Editing a minibinder against a bacterial MaoC family dehydratase

Target, a bacterial MaoC family dehydratase: MSGPRRQTVTVPSDIPCPQRWFDDYEAGERFTFGSTTIDEAEIIEFGRKFDPQPFHIDPEAARHTVYGRLIASGWHTGSIMMRLLGEHLLGPSSMGSPGLDELRWLAPVHPGDRLTLVVEVLEMLPSRSKPDRGIVKMAHELVNQHGATVVRSVANMMIARRPRG

Starting binder: PEFPDYRTDVEIFKALGRPPGSETMRRMLELLDSDDPEDQAELKRLVDEEWDAYDERMHPALAARRRR

Predicted starting complex, target first:
Amino acid sequence: MSGPRRQTVTVPSDIPCPQRWFDDYEAGERFTFGSTTIDEAEIIEFGRKFDPQPFHIDPEAARHTVYGRLIASGWHTGSIMMRLLGEHLLGPSSMGSPGLDELRWLAPVHPGDRLTLVVEVLEMLPSRSKPDRGIVKMAHELVNQHGATVVRSVANMMIARRPRG
Amino acid sequence: PEFPDYRTDVEIFKALGRPPGSETMRRMLELLDSDDPEDQAELKRLVDEEWDAYDERMHPALAARRRR
Repeated sequence: MSGPRRQTVTVPSDIPCPQRWFDDYEAGERFTFGSTTIDEAEIIEFGRKFDPQPFHIDPEAARHTVYGRLIASGWHTGSIMMRLLGEHLLGPSSMGSPGLDELRWLAPVHPGDRLTLVVEVLEMLPSRSKPDRGIVKMAHELVNQHGATVVRSVANMMIARRPRG
Repeated sequence: PEFPDYRTDVEIFKALGRPPGSETMRRMLELLDSDDPEDQAELKRLVDEEWDAYDERMHPALAARRRR
């Protein structure tokens, strides 16, 4: 993800993202969603279930780790990113995602952090063989209250095209 | 002369997780640049088959409706 980012966050059309079909997107579009706050109880609950390293589940033990305090699991911050996508961007046209080209955890996330989702449309890949769909390749970032990106991914979103009537 | 261009479908198949070194991907890549109509017919068939297999695996309700 290296080139200059687009400066506008408005969509080329007035269609809200959850109501969009594939052809309603355009490369270079940017969106901002959220914010949401993460708290300590959530961090510990997620860690106990899915990533029970000491610095995710035990604030006292975390003080004695390289992180120095409790931090959210990277998979927890990825799950928050997915929640914001599901709440604000993805709708009935979603055919799921086959996966990510890239996932990076770029900064620790602490109790009380406020996280904002920033999305950029990188590329549109219409299927010629299956004209009902395409891939919208997107960069997804969570950004904290200080403007730092804490997680970044490049995701492939399979999106249906508008039915021909 | 212009030929149908399935290059974006082949790019999509990489995103769907098809290993780049698989026999099917290597064959599709070989056929993408061919001017031979028989090769382009084979490419179309391989691309269509790959999508159908994906839908059977990942979108079974959609695949079931298409079999009618």

All the structures and binding effects described here are predicted by computer, and none has been measured in a lab.

1. D55W replaces an aspartate in the binder's helix 3 that forms a salt bridge with target R133. If it is applied, predicted binding goes down sharply. The variant has no reliable placement on the target. Losing the charge pair and fitting in a bulky ring could both contribute, and D55 stays.

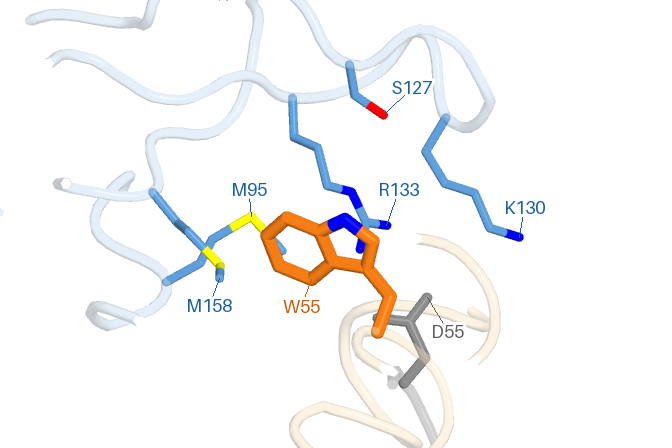
D55W with target M95, S127, K130, R133 and M158, showing the old side chain in gray, the new one in orange and the target's residues in blue. These views use one predicted model apiece and draw its polar contacts as dashes; the description keeps to bonds found in a majority of the models.

2. A15I changes a helix 1 alanine that rests against target N156. It is worth a look, because it improves predicted binding, and it gives the best design so far. I15 still meets N156, and binder D9 picks up a contact with target R128. The larger, branched side chain probably fills the space beside the target strand more snugly.

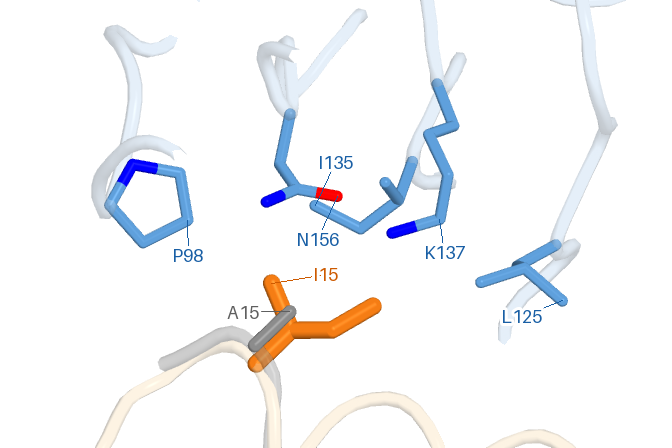
A15I with target P98, L125, I135, K137 and N156.

3. D5E/E11L alters a loop aspartate that grazes target R128 and a helix 1 glutamate that grazes target L125. Should both edits be made, predicted recognition of the target deteriorates badly, so neither is kept. No dependable bound structure emerges. Such light contacts don't explain the drop, and it can't be assigned to either edit.

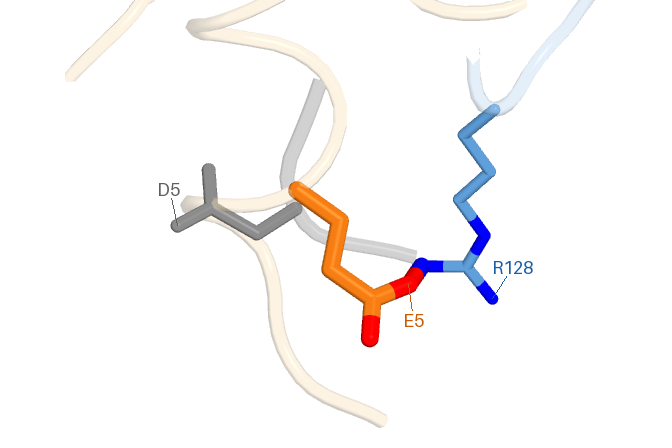
D5E with target R128.

4. E2R/L29E changes a loop residue and a helix 2 residue, neither in regular contact with the target. Per the model, the pair probably boosts affinity, and both edits join A15I in the best design so far. The new side chains also stay clear of the target. An effect on the binder's own fold is possible, but the contacts don't explain the gain or say which edit matters.

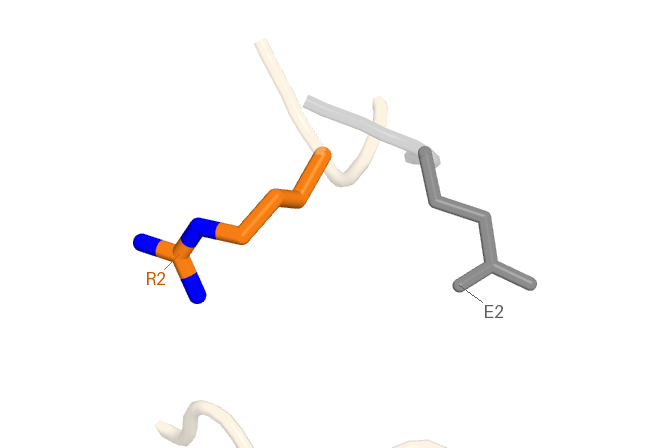
E2R, with no target residue near enough to draw.

5. R66Q replaces a helix 4 arginine that pairs with target D132 but also sits near the positive target residues K130 and R133. If it is applied, predicted binding stays roughly flat, and the edit is not kept. Q66 only brushes K130 and D132, while binder D55 gains a salt bridge to K130. Giving up attraction and repulsion together may be an even trade.

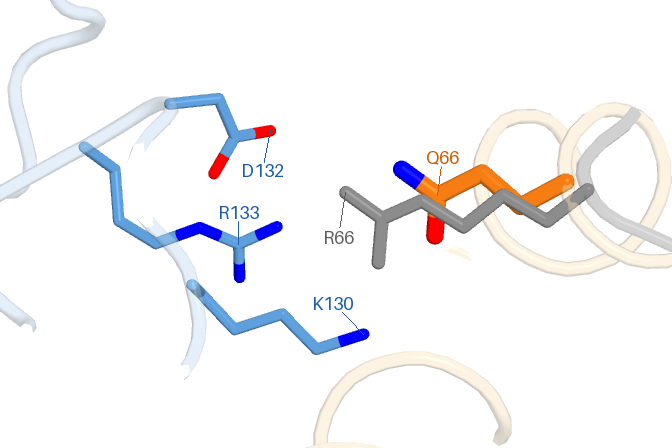
R66Q with target K130, D132 and R133.

6. D9E lengthens a helix 1 aspartate that lies against target S127 and R128, hydrogen bonding to S127 and to the backbone of R128 and S129. It deserves attention because it impairs predicted binding, so D9 stays. E9 keeps all those contacts, and binder D5 gains a backbone hydrogen bond to R128, but binder Y6 loses touch with S129. The extra carbon may shift how the binder sits against this target loop.

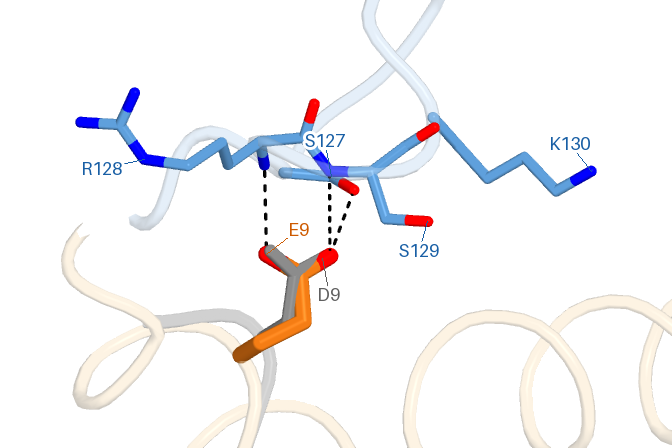
D9E with target S127, R128, S129 and K130.

7. I12L/L62F changes a helix 1 isoleucine nestled against target L125, S127 and I135, and a helix 4 leucine that skims target M95, D132 and R133. Should both be made, predicted recognition deteriorates greatly, and the pair is dropped. L12 keeps the same partners, while F62 skims only D132 and R133. Leucine's different branching or phenylalanine's bulk could be at fault, but the contacts don't settle it.

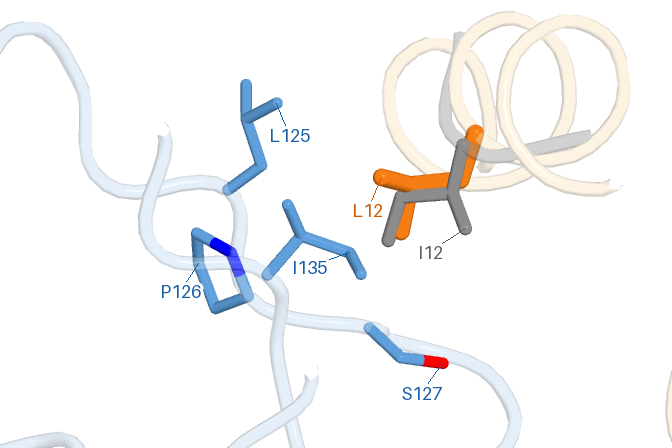
I12L with target L125, P126, S127 and I135.

8. D5E/L16Y edits the aspartate at the fringe of target R128 and a helix 1 leucine that leans on target P98. Per the model, the pair probably lowers affinity a great deal, so neither is kept. Y16 still meets P98, and E5 now rests on R128 while binder P4 loses its contact there. D5E appears in both this variant and variant 3, which makes it a suspect, but its partner edit could be responsible each time.

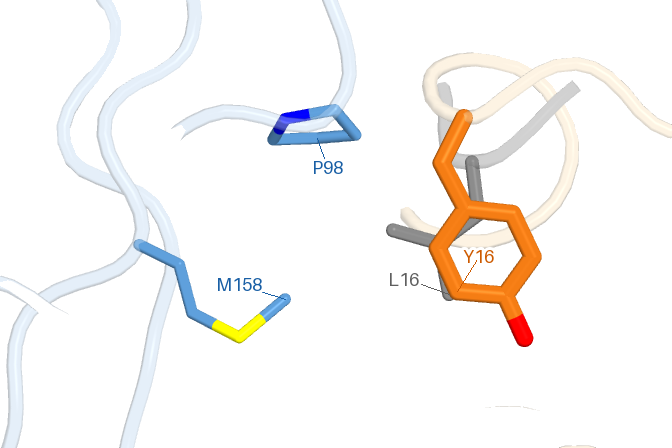
L16Y with target P98 and M158.

9. R66N puts a short amide in place of the arginine that attracts target D132 and repels target K130 and R133. If it is applied, predicted binding stays about level, and R66 remains. N66 makes no lasting contact, and binder D9 gains one with target S129. Together with R66Q, this suggests that the arginine contributes little on balance.

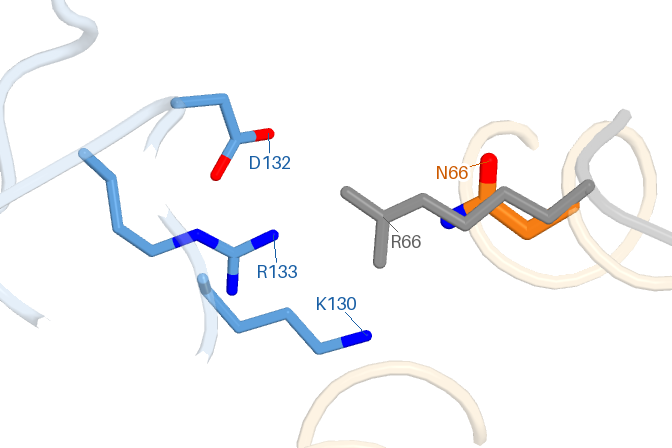
R66N with target K130, D132 and R133.

10. Y54D replaces a helix 3 tyrosine that lies against target M158. It is worth a look, because it weakens predicted binding, and Y54 is retained. D54 has no stable contact with the target. An aromatic ring suits methionine's greasy, polarizable side chain, and a short charged group probably can't stand in for it.

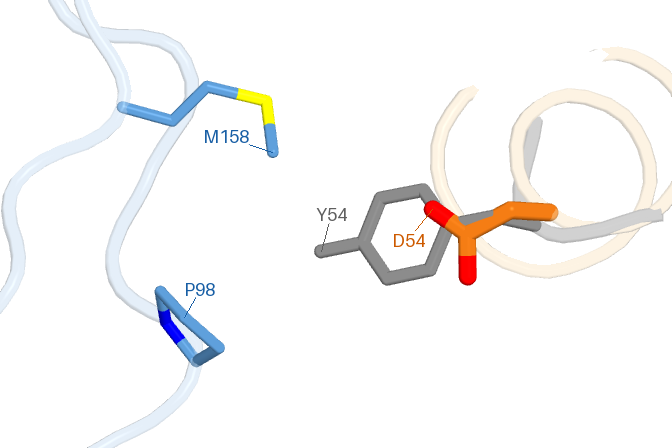
Y54D with target P98 and M158.

11. R18V changes a binder loop arginine that has no consistent contact with the target. Should it be made, predicted recognition improves, and this becomes the best design so far. V18 doesn't engage the target either, so the contacts offer no explanation. Valine may restrain the loop, or removing a positive charge may suit a site rich in arginine and lysine.

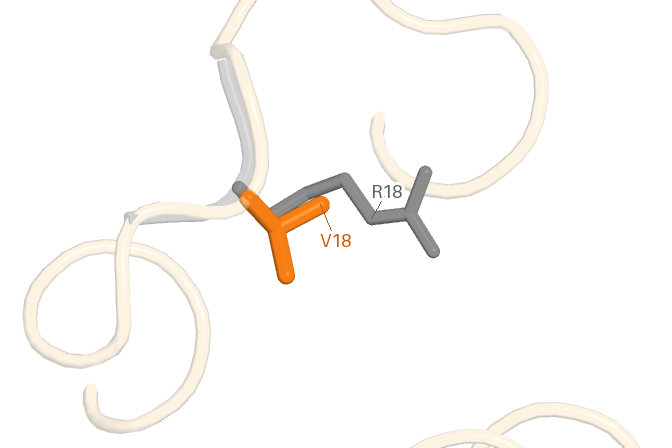
R18V, with no target residue close enough to show.

12. I12T alters the isoleucine seated against target L125, S127 and I135. Per the model, it probably lowers affinity, so I12 stays. T12 only grazes L125 and I135, and binder T8 trades its close fit against target L125 and P126 for a hydrogen bond to the P126 backbone. Threonine branches as isoleucine does but is smaller and polar, so it likely covers this hydrophobic patch poorly.

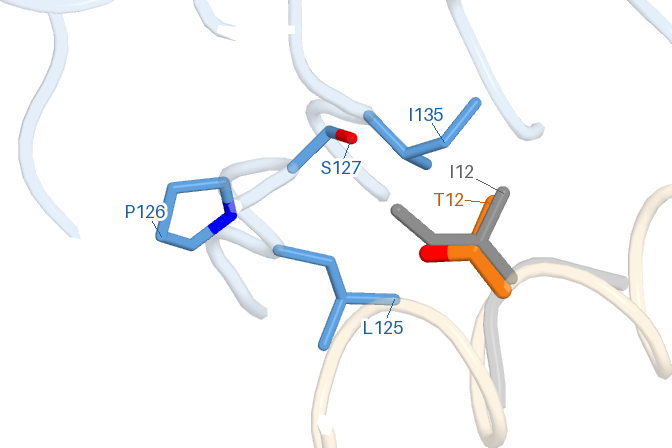
I12T with target L125, P126, S127 and I135.

13. D9N removes the charge from the aspartate that hydrogen bonds to target S127 and the backbone of R128 and S129. If it is applied, predicted binding falls steeply, and the edit is discarded. The model can no longer place the binder with any certainty. Asparagine is about the same size but swaps an accepting oxygen for a donor, likely a poor match for backbone NH groups. With D9E, this suggests that both charge and length matter.

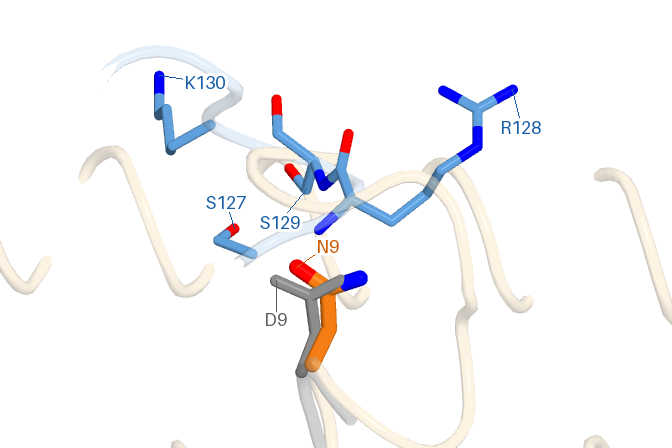
D9N laid onto the earlier design's pose, with target S127, R128, S129 and K130.

14. I15M replaces the isoleucine introduced in variant 2, which sits against target N156. It merits a look because it impairs predicted binding, so I15 stays. M15 reaches target L125 and I135 as well as N156, so touching more residues is not enough. Isoleucine may beat both alanine and methionine by adding bulk without a long, flexible chain.

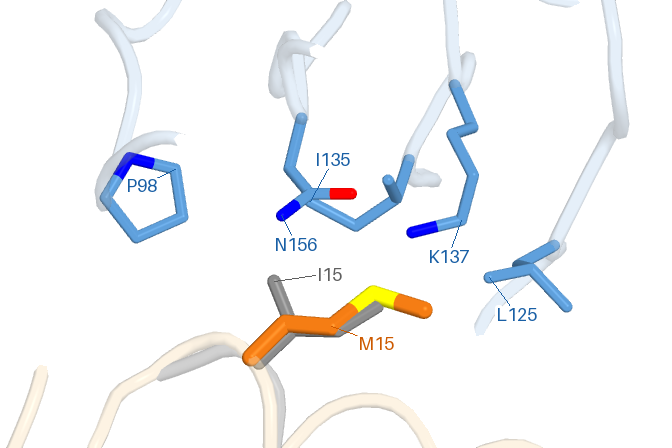
I15M with target P98, L125, I135, K137 and N156.

15. H59Y changes a binder loop histidine that rests on target M95 and hydrogen bonds to its backbone. Should it be made, predicted recognition continues essentially unaltered, and the edit is not adopted. Y59 preserves both interactions, and binder D55 adds a salt bridge to target K130. Either ring seems able to provide a flat face and a hydrogen bond donor.

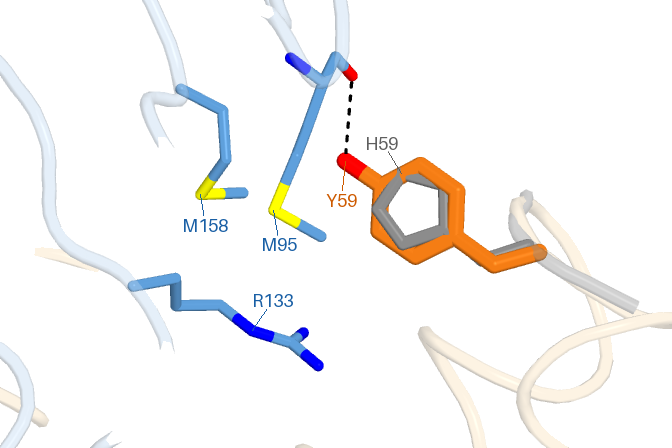
H59Y with target M95, R133 and M158.

16. T8D/L62I edits a helix 1 threonine lying against target L125 and P126, and the leucine that skims target M95, D132 and R133. Per the model, the pair probably leaves affinity about where it was, and neither is carried forward. D8 keeps only P126, and I62 brushes M95 and R133. Binder R66 loses both its salt bridge to D132 and its close approach to R133. The edits could be individually neutral or could offset each other.

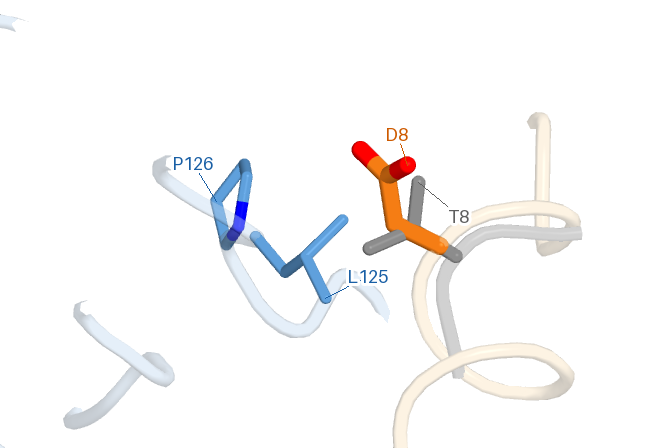
T8D with target L125 and P126.

17. T8L puts leucine in place of that same threonine beside target L125 and P126. If it is applied, predicted binding goes down, so T8 stays. L8 touches P126 but not L125. D8 lost that contact too, with no net penalty in its paired variant, so the loss may not be the whole reason. A larger hydrophobic group may simply fit this spot badly.

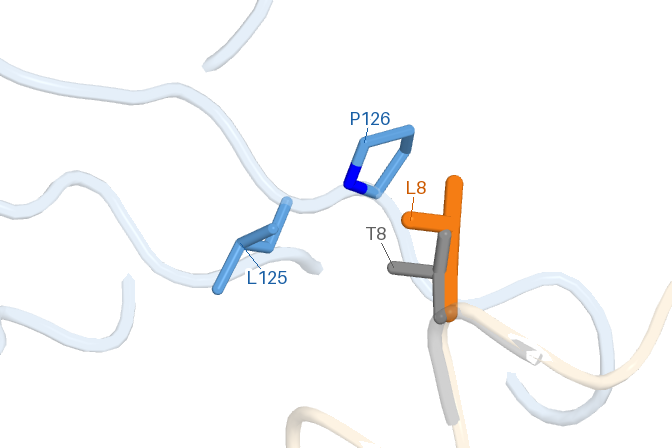
T8L with target L125 and P126.

The best design overall is variant 11, which carries E2R/A15I/R18V/L29E. It is predicted to bind far better than the starting binder, and its interface is modelled with confidence.

Final binder: PRFPDYRTDVEIFKILGVPPGSETMRRMEELLDSDDPEDQAELKRLVDEEWDAYDERMHPALAARRRR

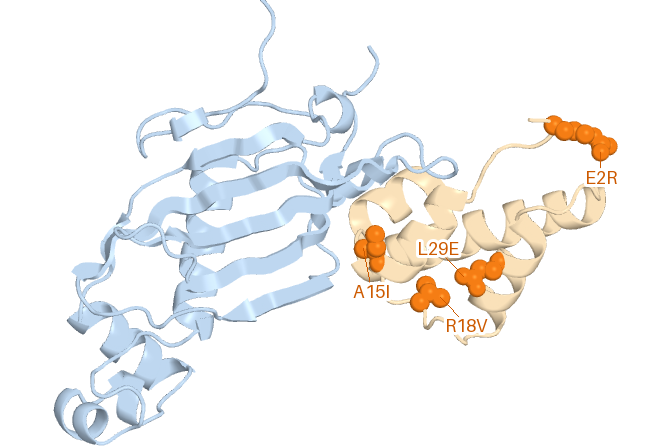
The whole final complex, with the target in pale blue, the binder in pale orange and the side chains that differ from the start as orange spheres.

So what does this target want from a binder? The predictions favor short acidic side chains facing its loop from S127 to K130 and the nearby R133. Binder D9 should stay aspartate, since both a longer acid and a neutral amide fare worse, and D55 is better left paired with target R133 than swapped for a bulky ring. Binder Y6, D48, W51 and D52 also hold this loop in the model, though no variant tests them.

On the neighboring strands, the predictions favor well-fitted hydrophobic side chains: I12 against target L125 and I135, I15 against target N156, and Y54 against target M158. Avoid shrinking 12 or 54 to something polar, and avoid methionine at 15 or leucine at 8. Binder L16 on target P98 is safest left alone, although it was only changed as part of a pair.

There is more freedom at binder position 59, where histidine or tyrosine serves against target M95, and at 66, where either amide can replace arginine. The predictions also favor R18V and the E2R/L29E pair, so positions away from the interface are worth exploring too.